The target is a type-4 uracil-DNA glycosylase from Acidimicrobiaceae, a repair enzyme of the kind that removes uracil from DNA. Its site for our binder is mostly helical, with hydrophobic patches bordered by charged side chains.

Here is the target's sequence: MGLPELEALEAEVRACHACRLSAGRHQAVPGEGAAPAPLLVVGEGPGAREDELGRPFVGRSGQLLDALLADETGLDRSGLYIANTVKCRPPGNRTPRPDEVEACRGFLARQIHLVDPVVIVALGQSAAAWFLGPGARVGALRGQVLEWEGRALVVTYHPSAALRGGAAIVAALRSDLARASVALAERRR

And here is our starting design, a 66-residue minibinder: SSEAEELAIGRRYLRMIRKRGIKYIMEKYGLKDKKEARKMYNAYLKEFMGAVPEDEDEDEDEDDDD

The binder's first helix lays L7, Y13, L14 and I17 across a surface that includes the target's L64, L68, L163, A167 and V170. Its second helix reaches the target's R60, L163 and R164. We compare each mutant with the incumbent, the best design up to that point. Every structure and outcome we discuss is computed, and none has been confirmed by experiment.

## Mutant 1: L14N and Y44I

We begin with L14N in the first helix and Y44I in the second, and predicted binding is far weaker than for the starting design. The original L14 rests against the target's L163, G166 and V170, while Y44 hydrogen-bonds to the target's R60. Asparagine brings polarity to a greasy patch, and isoleucine cannot make that hydrogen bond. Either could matter, but the mutant cannot be placed reliably on the target.

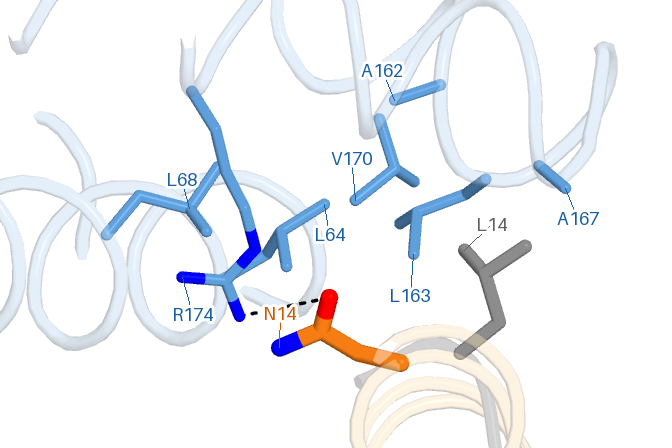
L14N near the target's L163, A167 and V170, with the old side chain in gray, the new one in orange and target residues in blue. The close-ups each come from a single predicted structure, whose polar contacts are dashed; the discussion ignores those that don't recur across predictions.

## Mutant 2: L14M

L14M on its own scores far below the starting design. Methionine is hydrophobic too, yet no dependable binding arrangement emerges. We might infer that the patch around the target's L163 and V170 prefers leucine's compact, branched shape to a longer, more flexible chain.

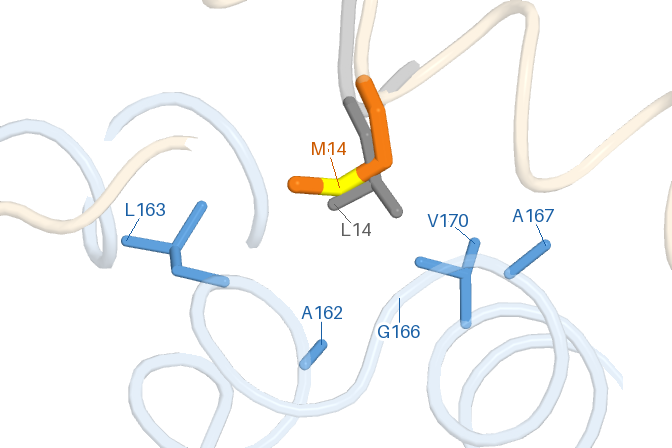
L14M beside the target's L163, G166 and V170.

## Mutant 3: Y24E

With Y24E, in the first helix, predicted affinity is higher. The tyrosine only grazes the target's R49, whereas the glutamate forms a salt bridge with the target's R60. An underused aromatic ring gives way to a complementary charge, which plausibly explains the gain. This mutant becomes the incumbent.

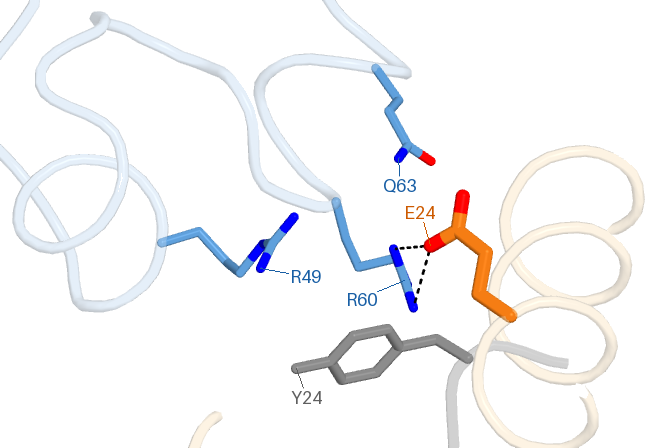
Y24E with the target's R49, R60 and Q63.

## Mutant 4: E6F and E24I

Combining E6F and E24I gives a mutant predicted to bind much more weakly. In the incumbent, these first-helix glutamates pair with target arginines, E6 with R174 and E24 with R60. Hydrophobic replacements cannot keep those salt bridges, and the binder's position becomes uncertain. Lost charge pairing is a reasonable explanation, though we cannot divide the blame here.

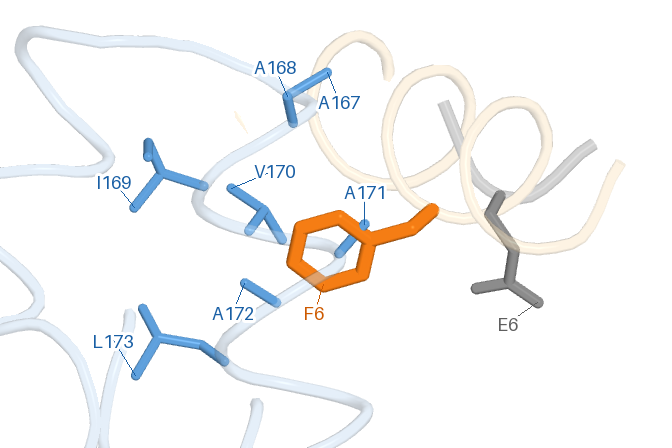
E6F, laid onto the earlier design's pose, near the target's A167, V170 and A171.

## Mutant 5: L45M and M49Y

L45M and M49Y, both in the second helix, together score above the incumbent. L45 has no consistent partner, but M45 lies against the target's R60 and L163. At position 49, methionine touches the target's L163 and R164. Tyrosine keeps the L163 contact and a backbone hydrogen bond to R164, leans on the target's R60 and S160, and hydrogen-bonds to the backbone of R60 and S61.

Elsewhere, the binder's L14 gains the target's A167 and F48 gains its A48, while Y13 loses its R174. A ring that packs and also offers a hydroxyl seems well suited here, although either substitution could supply the gain. We carry both forward.

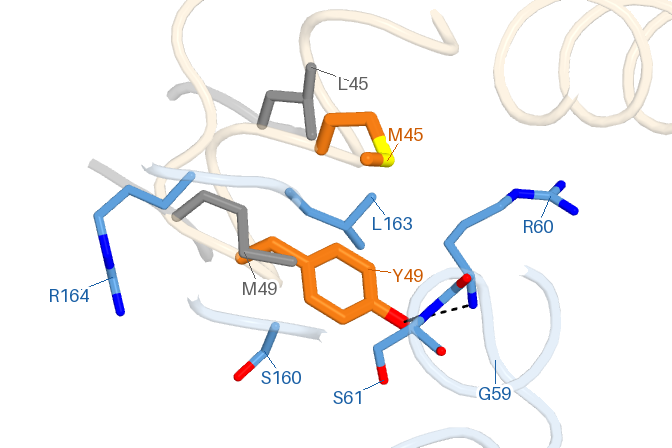
M49Y and L45M among the target's R60, S61, S160, L163 and R164.

## Mutant 6: Y49S

Now Y49S changes that same tyrosine, and predicted affinity is lower. Serine touches only the target's R164, giving up the hydrogen bonds and the ring's packing. The binder's M45 also loses the target's R60, and its R11 and L14 lose A167, although Y13 regains the target's R174. Serine has a hydroxyl too, so tyrosine's reach and bulk appear to count. Y49 stays.

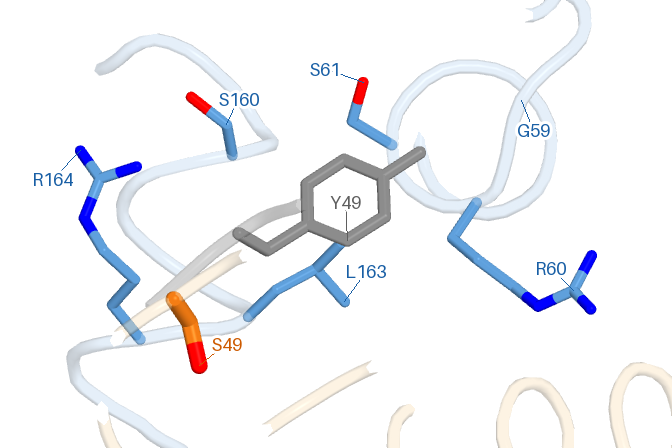
Y49S with the target's R60, S61, L163 and R164.

## Mutant 7: L14D

Back in the first helix, L14D makes predicted binding far weaker. The incumbent's leucine nestles among the target's L163, G166, A167 and V170. We have no trustworthy geometry for the aspartate, but burying a charge there would probably cost it its surrounding water with no partner in return.

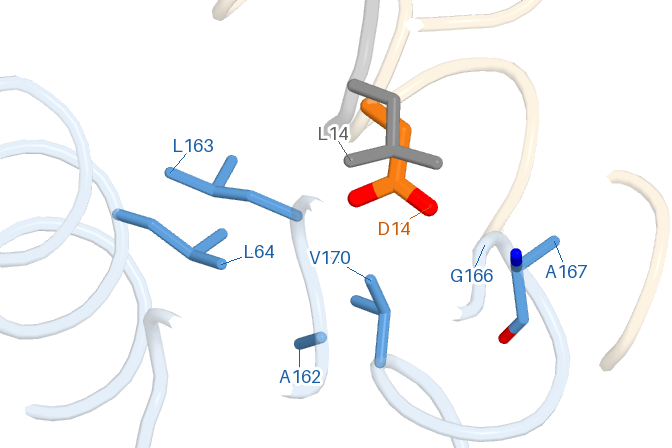
L14D, overlaid on the earlier design's pose, beside the target's L163, G166, A167 and V170.

## Mutant 8: L7A and R20E

The first-helix pair L7A and R20E scores far below the incumbent. L7 covers the target's A167 and A168, while R20 just brushes its Q63. Alanine would cover less hydrophobic surface, and glutamate reverses a charge one turn from the binder's own E24. With no settled complex to inspect, both explanations remain open.

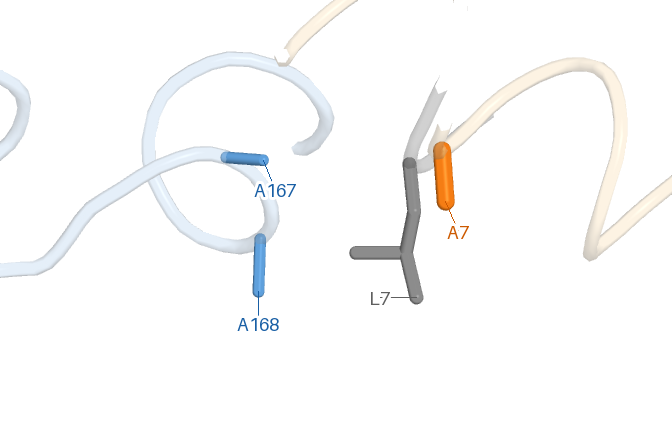
L7A, placed on the earlier design's pose, with the target's A167 and A168.

## Mutant 9: Y13F and G21Q

When Y13F comes with G21Q, predicted affinity is much lower. In the incumbent's first helix, Y13 sits against the target's L64, A67, L68 and V170 and hydrogen-bonds to its D71, while G21 skims the target's R60. Phenylalanine lacks the hydroxyl for that bond, and glutamine adds bulk where there is no side chain. Either may be why the mutant finds no convincing fit.

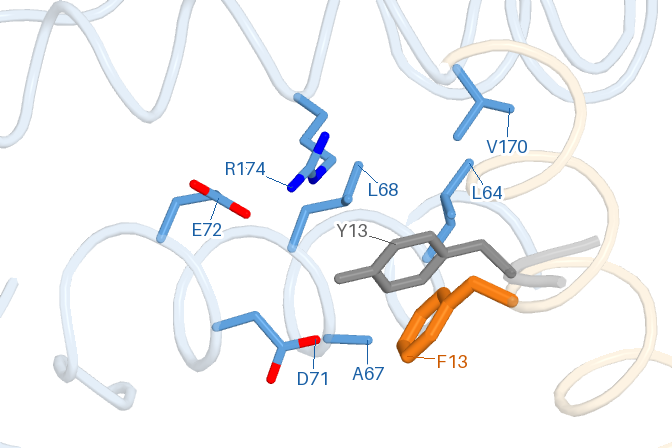
Y13F, superimposed on the earlier design's pose, among the target's L64, L68, D71 and V170.

## Mutant 10: G10S and M45Q

The mutant carrying G10S and M45Q is predicted to bind far more weakly. G10, in the first helix, lightly meets the target's A167 and V170, and M45 lies along its R60 and L163. Serine might crowd a close approach, and glutamine might be too polar to replace methionine. The modelled complex is too uncertain to tell us.

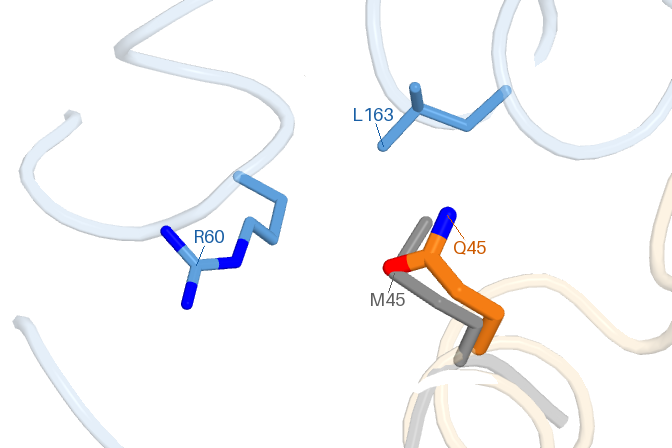
M45Q, laid onto the earlier design's pose, next to the target's R60 and L163.

## Mutant 11: G21A

G21A adds a single methyl group, and the mutant scores far below the incumbent. The glycine makes only glancing contact with the target's R60, and the mutant has no reliable placement, so the contacts do not explain this. Perhaps space is tight, or the backbone needs glycine's freedom. Either idea would also fit the mutant containing G21Q.

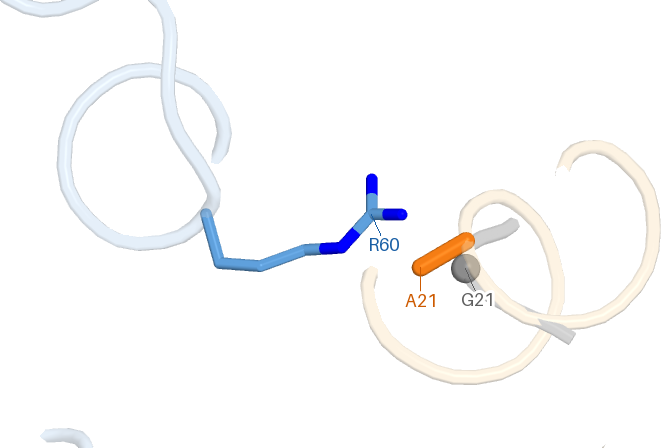
G21A, overlaid on the earlier design's pose, with the target's R60.

## Mutant 12: R11Y and L14E

Predicted binding is much weaker with R11Y and L14E. In the incumbent, both first-helix residues touch the target's A167, and L14 also meets its L163, G166 and V170. The new contacts cannot be assigned with confidence. A charge on that hydrophobic patch is the natural suspect, given the other substitutions at position 14, but R11Y may contribute.

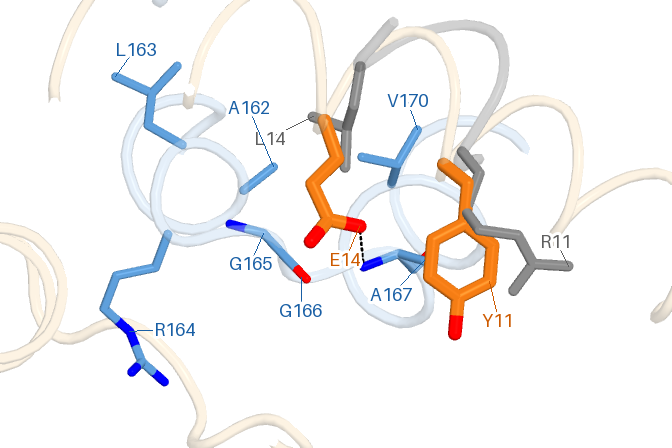
L14E and R11Y near the target's L163, G166, A167 and V170.

## Mutant 13: I9M and Y13F

I9M together with Y13F leaves predicted affinity far lower. The incumbent's I9, in the first helix, leans against the target's R174, and Y13 bonds to its D71. As in the other mutant containing Y13F, no clear binding mode survives. That points toward the missing hydroxyl, although we never see Y13F alone.

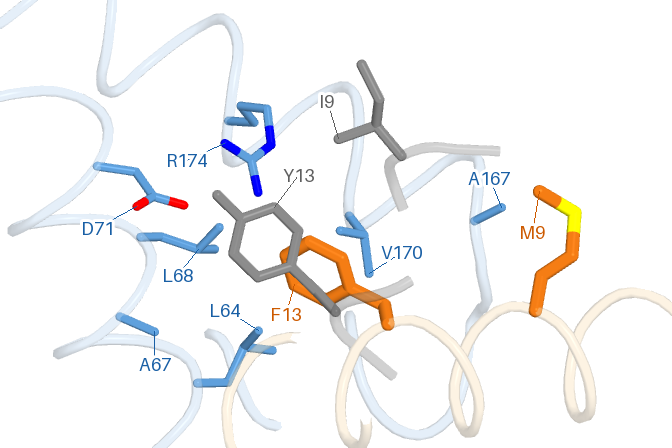
Y13F and I9M with the target's L68, D71, V170 and R174.

## Mutant 14: E6F

Taken by itself, E6F scores far below the incumbent. Here E6 merely grazes the target's A171, and the phenylalanine's contacts are unresolved, so the immediate contacts explain little. Earlier designs pair E6 with the target's R174, however, which suggests that a negative charge suits this edge better than a bulky ring.

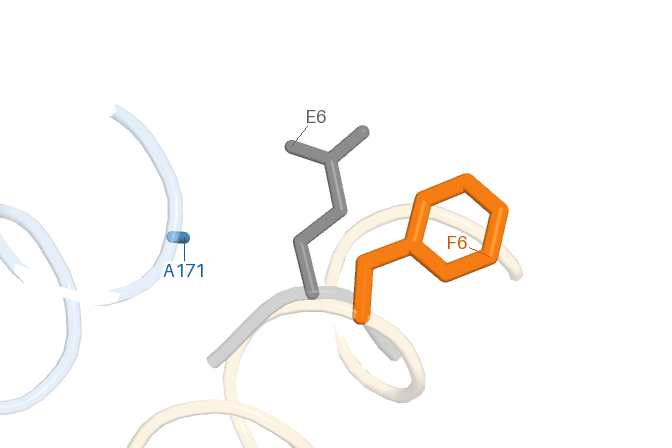
E6F, placed on the earlier design's pose, beside the target's A171.

## Mutant 15: Y44R and F48E

With Y44R and F48E in the second helix, the design is predicted to bind more tightly. Y44 by now only brushes the target's R49 and R60, and R44 finds no lasting partner. F48 simply rests on the target's A48. Glutamate keeps that contact, hydrogen-bonds to A48's backbone, forms a salt bridge with the target's R89, and bonds to its N93 through both side chain and backbone.

There are possible costs: E48 lies near the target's like-charged E50, and the binder's L14 loses the target's L163 and A167. Meanwhile, the binder's Y13 regains the target's R174, and its A51 meets the target's L163 and R164. The polar network around E48 is the likeliest source of the gain, but neither substitution is isolated. Both enter the incumbent.

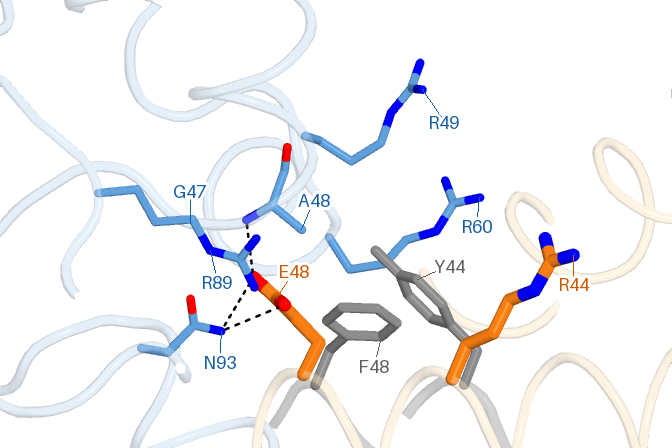
F48E and Y44R among the target's A48, R49, R60, R89 and N93.

## Mutant 16: I9M and Y13H

For I9M with Y13H, predicted affinity is lower. M9 keeps isoleucine's contact with the target's R174. H13 retains the hydrogen bond to the target's D71 and still touches L68, but loses L64, A67, V170 and R174. The binder's E48 also loses its salt bridge to the target's R89.

The smaller ring probably covers too little surface. The retained hydrogen bond may explain why the drop is milder than with I9M and Y13F, though the incumbents differ. We keep neither substitution.

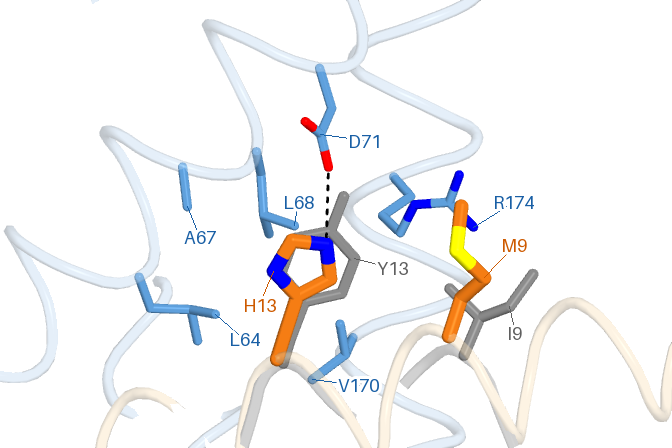
Y13H and I9M with the target's L64, L68, D71, V170 and R174.

## What this target wants

The best design overall is mutant 15, which carries Y24E, Y44R, L45M, F48E and M49Y and scores far above the start.

Its sequence is: SSEAEELAIGRRYLRMIRKRGIKEIMEKYGLKDKKEARKMYNARMKEEYGAVPEDEDEDEDEDDDD

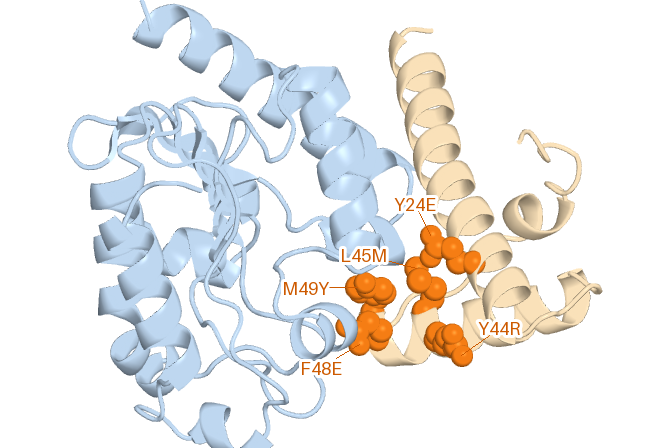
The whole final complex, with the target in pale blue, the binder in pale orange and side chains that differ from the start as orange spheres.

Along the binder's first helix, the predictions favor a closely fitted hydrophobic face. Position 14 prefers leucine, against the target's G166 and V170, and position 13 appears to need tyrosine for both broad packing and a hydrogen bond to the target's D71. The binder's L7, I9 and I17 complete that face, though none is tested alone. On either side, glutamates at 6 and 24 complement the target's R174 and R60.

On the second helix, the predictions favor tyrosine at 49, long enough to reach the target's backbone at R60 and S61. On the evidence of paired substitutions, they also favor methionine at 45 against the target's L163, and glutamate at 48 facing its R89 and N93.

They argue against polar or charged residues at 14, and even methionine there, as well as phenylalanine at 6, a short side chain at 49, and adding bulk to the glycine at 21.